# Designing a nanobody against a DUF2185 protein

The target is a DUF2185 domain-containing protein from Persicirhabdus sediminis.

Target sequence: MMINNPNYLFPQAENTACYTSKHIIEDGKPILHVVHDEDGEWQFMGDQECDVEDARIVTMGQIVQLDPSVNGLYEMPSGIGAFRESVGGEWKPYKLQ

Starting nanobody, numbered sequentially along the chain: QVQLQESGGGLVQAGGSLRLSCAASERDSRTVAVGWFRQAPGREREFLAQIRLVTGSTYYAESVKDRTTISRDNAKNTVYLEMNNLNADDTGIYFCAAKPLFSRGSTEGSTYWGQGTQVTVSS

Backbone model:
Amino acid sequence: MMINNPNYLFPQAENTACYTSKHIIEDGKPILHVVHDEDGEWQFMGDQECDVEDARIVTMGQIVQLDPSVNGLYEMPSGIGAFRESVGGEWKPYKLQ
Amino acid sequence: QVQLQESGGGLVQAGGSLRLSCAASERDSRTVAVGWFRQAPGREREFLAQIRLVTGSTYYAESVKDRTTISRDNAKNTVYLEMNNLNADDTGIYFCAAKPLFSRGSTEGSTYWGQGTQVTVSS
């Protein structure tokens, strides 16, 4: 396990807060849905139904350490989300409504 | 459908305080944050404060952080903004906004806004 994450590609600082769910960080479910919202915050989610009680706040560095494949979205602008069918699959971008 | 309604605005004396309420029409278990914004005539909308419902943590704009408090009463589905030591520059329309959690297949959901409440500060 690396203590540092030298393969962090996002322009945000590694300690930037972001949202995820207990399913991702506690239960080991895959990240399948990523949002860069209009306020510039990020969400890294799976395919589970979630309530606020399931939400977790972590750092973007922790997310990249957990799943480096999210680095592919490093240039995704605010107001855009992306989903994929599986880890390693193609990201399908969409505009937030 | 969840709707946000601001209240508590009106005429306030300079040096006084305001306490605004942002009431949700029903509990929305997918809301992860609620924020307050304001807009003075002829100016851009300005962020004031946000409360993250996941942790209860708060964040304030530097310009107002020394005199502003955001809080929530979960039983009433209401978020409050308190601001002290008001001056004429605090005049404007105050809005609350809710940020949704984006989960399971959702391509919808964006920050949604209340209608706003006018605050006017007089000398």
């Amino acid at each position: 396990m690396m203590i540092n994450n030298p393969n962090y590609l996002f322009p945000q600082a590694e300690n930037t807060a972001c949202y995820t769910s207990k399913h991702i960080i506690e239960d080991g479910k895959p990240i399948l849905h990523v949002v860069h919202d209009e306020d510039g915050e990020w969400q890294f989610m799976g395919d589970q139904e979630c309530d606020v009680e399931d939400a977790r706040i972590v750092t973007m560095g922790q997310i990249v350490q957990l799943d480096p494949s999210v680095n592919g979205l490093y240039e995704m602008p605010s107001g855009i989300g992306a989903f994929r069918e599986s880890v390693g699959g193609e990201w399908k971008p969409y505009k937030l409504q | 459908q969840v709707q946000l309604q601001e209240s508590g605005g009106g005429l306030v004396q300079a040096g006084g305080s305001l306490r605004l309420s942002c009431a949700a029409s029903e509990r929305d278990s997918r809301t992860v944050a609620v924020g307050w914004f304001r807009q003075a005539p002829g100016r851009e909308r300005e962020f004031l404060a946000q409360i993250r419902l996941v942790t209860g943590s708060t964040y304030y704009a530097e310009s107002v952080k020394d005199r502003t408090t955001i809080s929530r009463d979960n039983a009433k589905n209401t978020v409050y903004l308190e601001m002290n030591n008001l001056n004429a520059d605090d005049t404007g329309i105050y809005f609350c906004a809710a940020k949704p959690l984006f989960s399971r297949g959702s391509t919808e959901g964006s920050t949604y806004w209340g209608q706003g409440t006018q605050v006017t500060v007089s000398s």

All structures and changes in binding described here are predictions, not measurements.

## Mutant 1: R52Q

What happens when glutamine replaces the binder's Arg52 in CDR2?

Result: Computed binding goes up. Arginine's salt bridge to target Glu41 gives way to a hydrogen bond with Tyr19 and contact with Ile57, suggesting that a neutral amide fits better here. CDR3 also gains contacts. This mutant becomes the template, the best design so far and the basis for comparison.

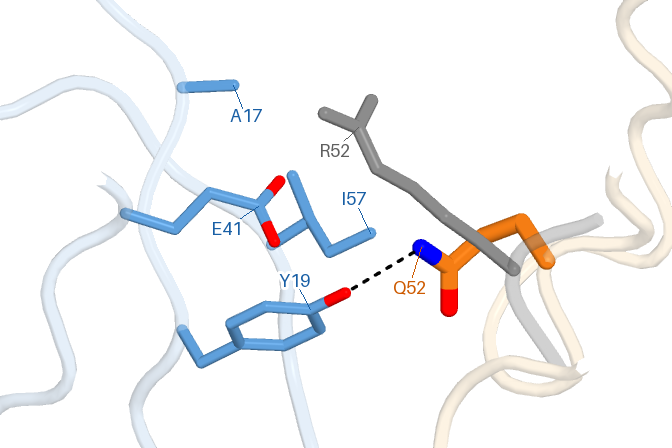
R52Q near target Tyr19, Glu41 and Ile57, with the old side chain gray, the new orange and target residues blue. Here and below, any dashes link polar atoms that lie close in one sampled model; only those that persist from model to model count as bonds in the text.

## Mutant 2: F102L

How does leucine compare with the binder's Phe102 in CDR3?

Result: The substitution is predicted to be neutral, so the template stays. Leucine keeps target Val35 and the backbone hydrogen bond to Gln43, trading Leu96 for His33, Val34 and Met45.

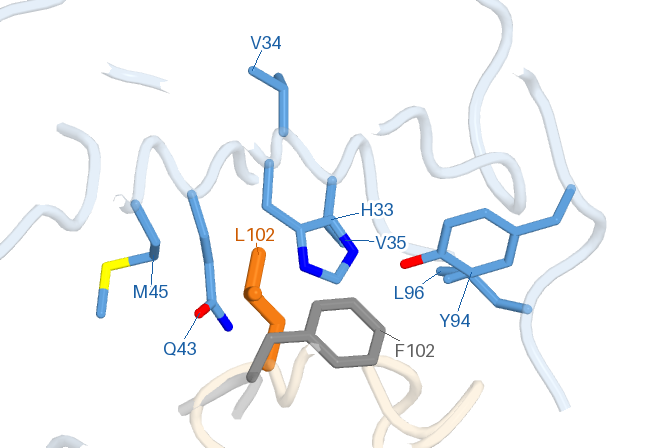
F102L among target His33, Val35, Gln43, Met45 and Leu96.

## Mutant 3: G109R

What does arginine do in place of the binder's Gly109 in CDR3?

Result: It outperforms in silico and is carried forward. Glycine only grazes target Asp37 and Leu96, whereas arginine lies against Gln97. Binder Ser103, Glu108 and Ser110 also gain contacts, so the benefit may be spread along the loop.

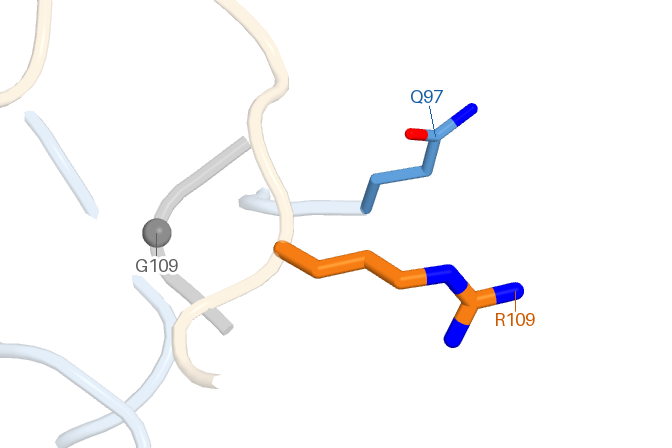
G109R beside target Gln97, with the old binder laid onto the new pose.

## Mutant 4: T111S

Does the methyl group of the binder's Thr111 in CDR3 matter?

Result: The mutant ranks worse. Threonine hydrogen-bonds to target Asp39, but serine holds no lasting contact. The methyl may help orient the hydroxyl.

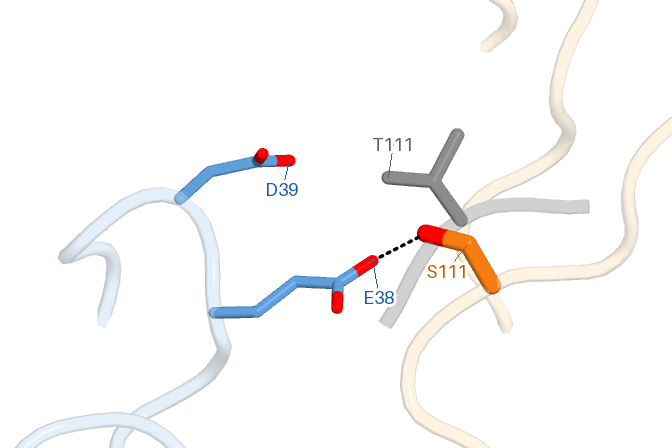
T111S near target Glu38 and Asp39.

## Mutant 5: F102L

How does leucine at binder position 102 fare with Arg109 present?

Result: Computed binding goes down. Leucine retains target Val35, Leu96 and the hydrogen bond to Gln43, but loses packing against Asp37 and Gln43. Other CDR3 contacts shift too, so its effect seems to depend on the surrounding loop.

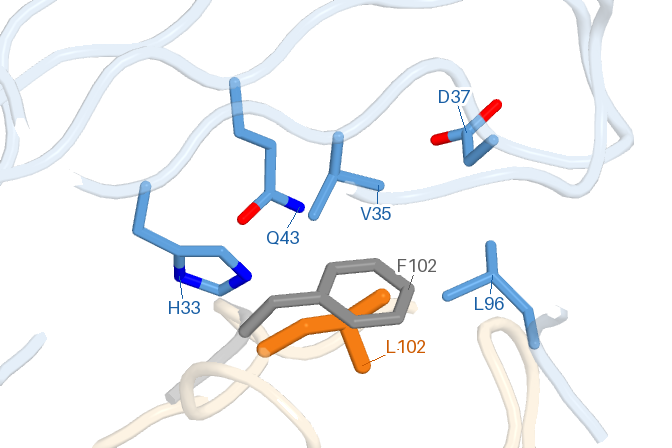
F102L among target Val35, Asp37, Gln43 and Leu96.

## Mutant 6: L101N

What follows when the binder's Leu101 in CDR3 becomes asparagine?

Result: The substitution is predicted to be strongly deleterious, and the complex cannot be modelled reliably. Leucine nestles against target Met45, Cys50 and Ala55, a nonpolar patch that probably suits an amide poorly.

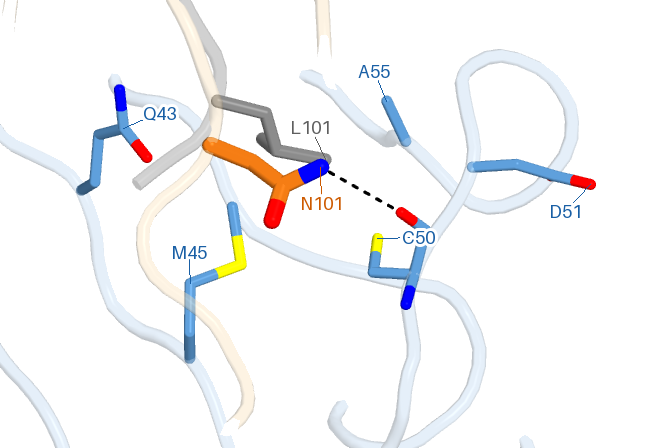
L101N near target Met45, Cys50 and Ala55.

## Mutant 7: T31L

What does leucine change in place of the binder's Thr31 in CDR1?

Result: It is predicted to be harmless, with no gain, and the template stays. Both residues merely brush target Val52. Binder Ser103 loses its hydrogen bond to target His33, apparently at little cost.

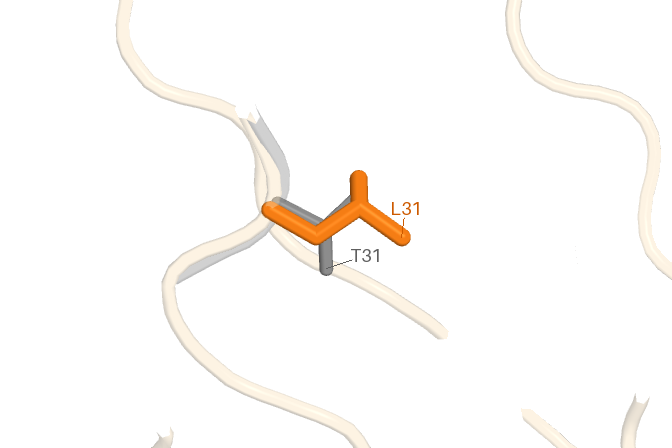
T31L, with no target residue close enough to be drawn.

## Mutant 8: K99V

How does valine fare in place of the binder's Lys99 in CDR3?

Result: Computed binding goes down sharply, and the binder's placement becomes uncertain. Lysine forms salt bridges with target Asp37, Asp39 and Glu41 and rests against Tyr19. Short, uncharged valine presumably leaves that acidic cluster without a partner.

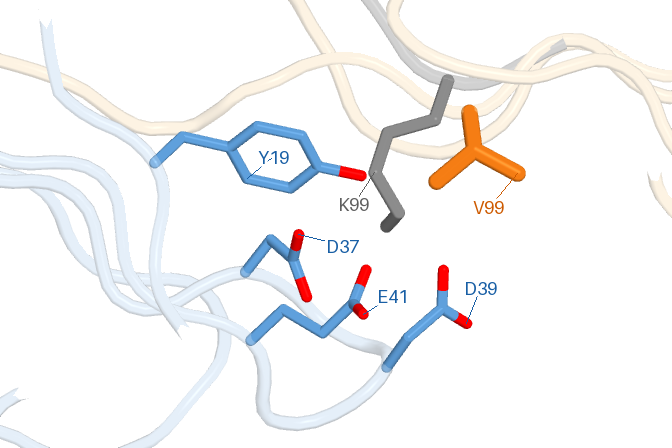
K99V near target Tyr19, Asp37, Asp39 and Glu41, with the mutant laid onto the earlier pose.

## Mutant 9: F102Y

What does adding a hydroxyl to the binder's Phe102 do?

Result: The mutant ranks far worse. Tyrosine keeps most of phenylalanine's contacts except target Asp37, while binder Gln52 loses target Ile57, and binder Glu108 and Arg109 lose target Gln97. The hydroxyl may disturb the fit, though the local contacts hardly explain so large a drop.

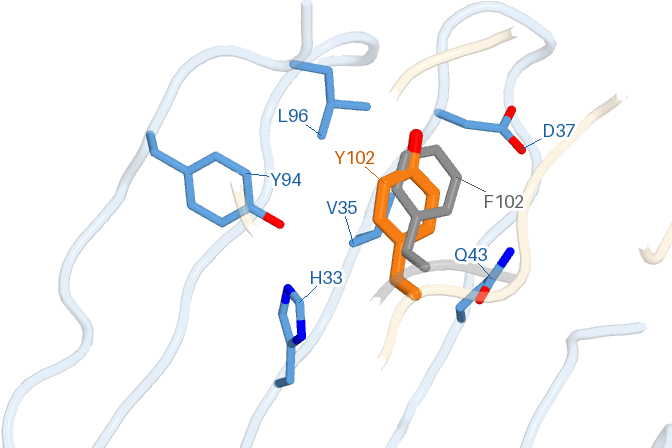
F102Y among target Val35, Asp37, Gln43 and Leu96.

## Mutant 10: V54S

How does serine compare with the binder's Val54 in CDR2?

Result: It underperforms badly in silico. Valine sits against target Tyr19, Ala55, Arg56 and Ile57, while serine only skims Val52, Ala55 and Ile57. It is probably too small and polar for this largely hydrophobic surface.

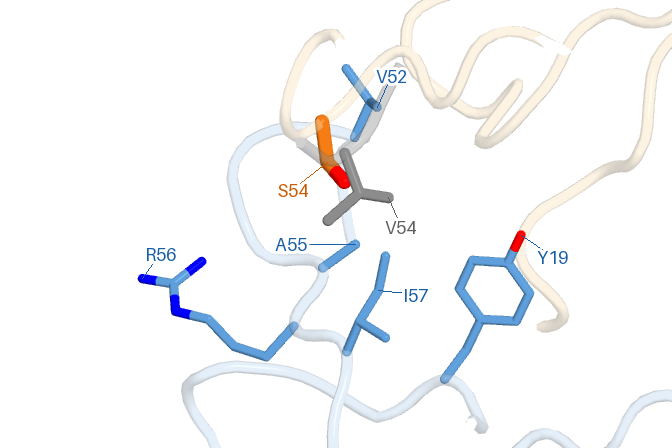
V54S near target Tyr19, Ala55, Arg56 and Ile57.

## Mutant 11: R104E

What comes of reversing the charge of the binder's Arg104 in CDR3?

Result: The substitution is predicted to be harmful. In this template, arginine contacts target His33, Asp47 and Phe83 and forms a salt bridge with Glu85. Glutamate gives these up and lands beside target Glu49, where like charges probably repel.

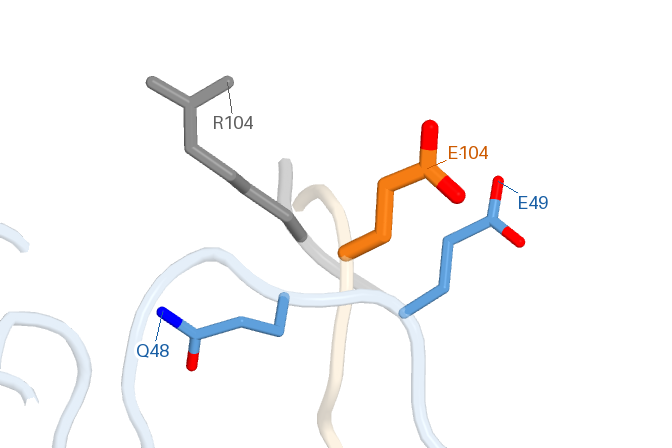
R104E near target Gln48 and Glu49, with the old binder laid onto the new pose.

## Mutant 12: T107I

What if isoleucine replaces the binder's Thr107 in CDR3?

Result: Computed binding goes down. Binder residues 107 and 108 both lose their backbone hydrogen bonds to target Gln97, and isoleucine finds no stable partner. The larger side chain may shift this stretch of loop.

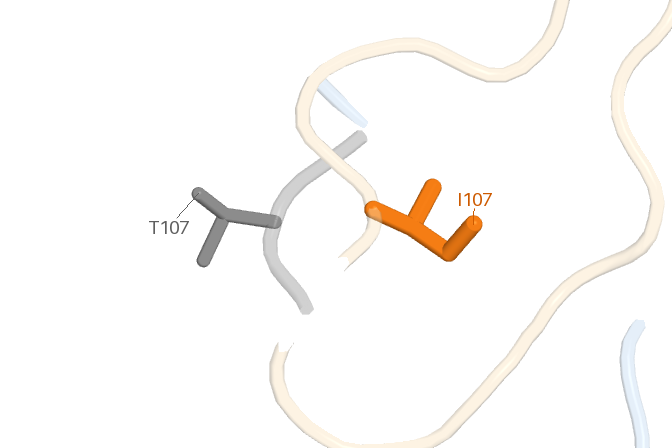
T107I, with the old binder laid onto the new pose and no target residue close enough to be drawn.

## Mutant 13: T111P

How does proline fare in place of the binder's Thr111?

Result: It is predicted to be beneficial and joins the template. The hydrogen bond to target Asp39 is replaced by packing against Glu38 and Asp39. Some contacts elsewhere disappear, but binder Ser103 and Arg104 gain hydrogen bonds to the backbone of target Cys50 and Gln48, respectively. The rigid ring may favor this arrangement of CDR3.

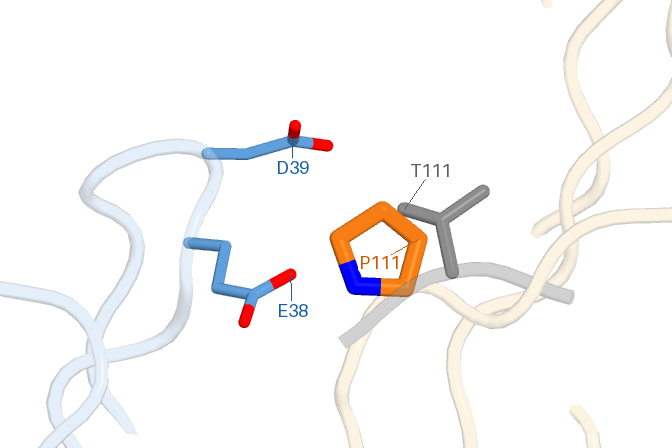
T111P beside target Glu38 and Asp39.

## Mutant 14: P111L

How does leucine compare with the binder's new Pro111?

Result: It ranks worse. Leucine loses target Glu38 and only grazes Asp39, and the new hydrogen bonds to target Gln48 and Cys50 vanish. Proline's shape, more than its nonpolar character, seems to be what counts.

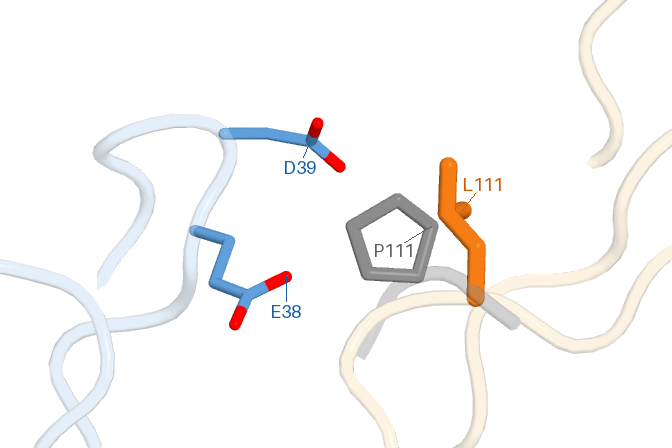
P111L beside target Glu38 and Asp39.

## Mutant 15: L53G

What happens when the binder's Leu53 in CDR2 becomes glycine?

Result: The mutant underperforms in silico. Both residues have only marginal contact with target Val52, so the contacts offer no explanation. Glycine may loosen the loop.

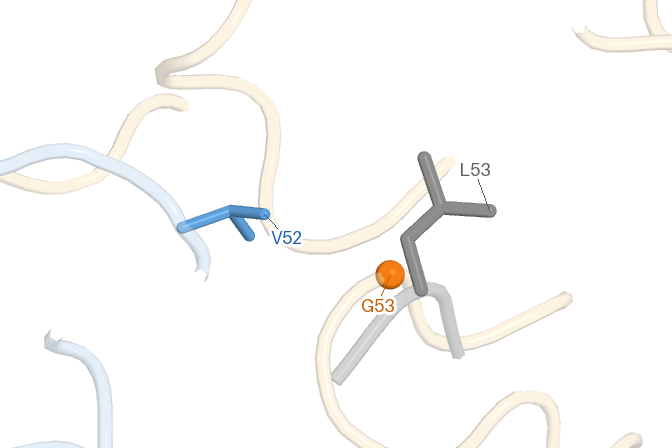
L53G near target Val52.

## Mutant 16: V32T

What does threonine do in place of the binder's Val32 in CDR1?

Result: It is predicted to be very harmful, and no trustworthy model of the complex emerges. Valine leans on target Tyr19. Threonine is similar in shape, so its polar hydroxyl is the likely problem.

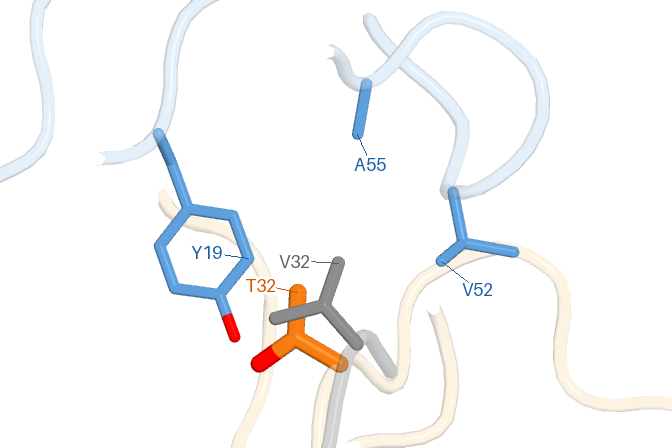
V32T near target Tyr19, Val52 and Ala55.

## Mutant 17: F102L

How does leucine at binder position 102 fare with Pro111 present?

Result: It ranks about the same, leaving the template unchanged. Leucine keeps target Val35 and the hydrogen bond to Gln43 but loses packing against His33, Gln43 and Leu96. New contacts, including binder Arg104 with target His33, may compensate.

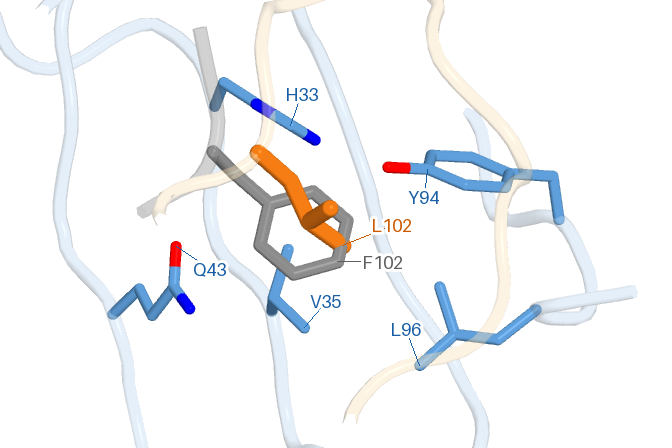
F102L among target His33, Val35, Gln43 and Leu96.

## Mutant 18: Q52F

What if phenylalanine replaces the binder's Gln52?

Result: Computed binding goes down steeply. The ring still meets target Tyr19 and Ile57 but lacks glutamine's hydrogen bond to Tyr19. Binder Val54 also loses target Ala55 and Ile57, which suggests crowding.

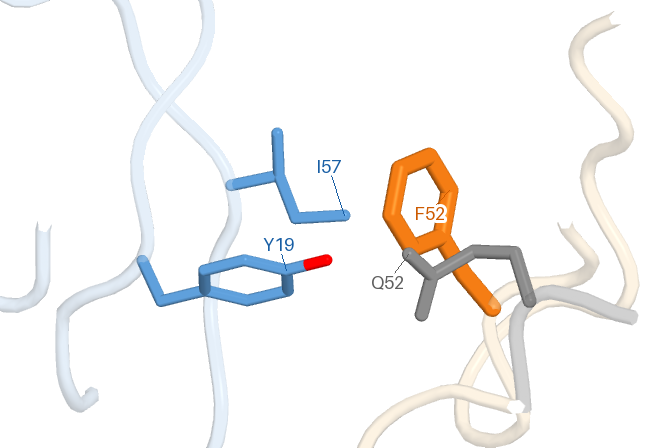
Q52F beside target Tyr19 and Ile57.

## What the target wants

The best design, R52Q/G109R/T111P, ranks far better than the starting nanobody, and its interface is predicted with confidence.

Final sequence: QVQLQESGGGLVQAGGSLRLSCAASERDSRTVAVGWFRQAPGREREFLAQIQLVTGSTYYAESVKDRTTISRDNAKNTVYLEMNNLNADDTGIYFCAAKPLFSRGSTERSPYWGQGTQVTVSS

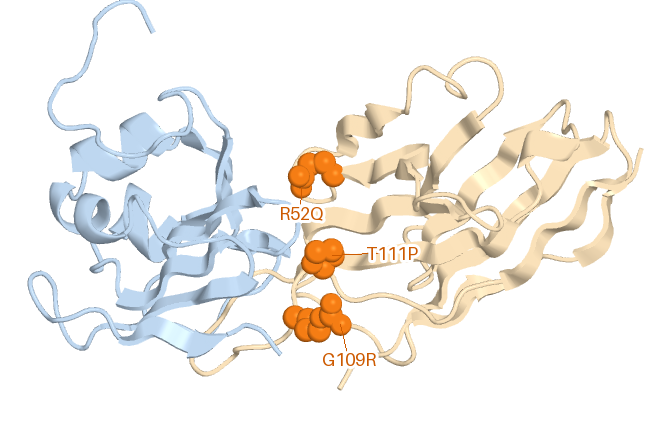
The final complex, with the target pale blue, the binder pale orange and the changed side chains as orange spheres.

The predictions favor positive charge facing the target's acidic residues. In the final model, binder Lys99 pairs with target Asp37, Asp39 and Glu41, binder Arg104 with target Glu49, and binder Arg109 with target Glu38. Position 52 is an exception: glutamine, hydrogen-bonded to target Tyr19, ranks above both arginine and phenylalanine.

They also favor nonpolar side chains at binder Val32 (against target Tyr19), Val54 (against target Ala55 and Ile57), Leu101 (against target Met45, Cys50 and Ala55) and Phe102 (against target His33, Val35, Gln43 and Leu96). Leucine at 102 at best matches phenylalanine.

Binder Thr107, bonded to the backbone of target Gln97, and Pro111, against target Glu38 and Asp39, appear to keep CDR3 seated. Binder Leu53 is worth keeping despite its slight contact, while position 31 tolerates leucine.

The predictions argue most strongly against added polarity at binder positions 32, 54, 101 and 102, loss of the lysine at 99, and phenylalanine at 52. They also disfavor negative charge at 104, glycine at 53, isoleucine at 107, and serine or leucine at 111.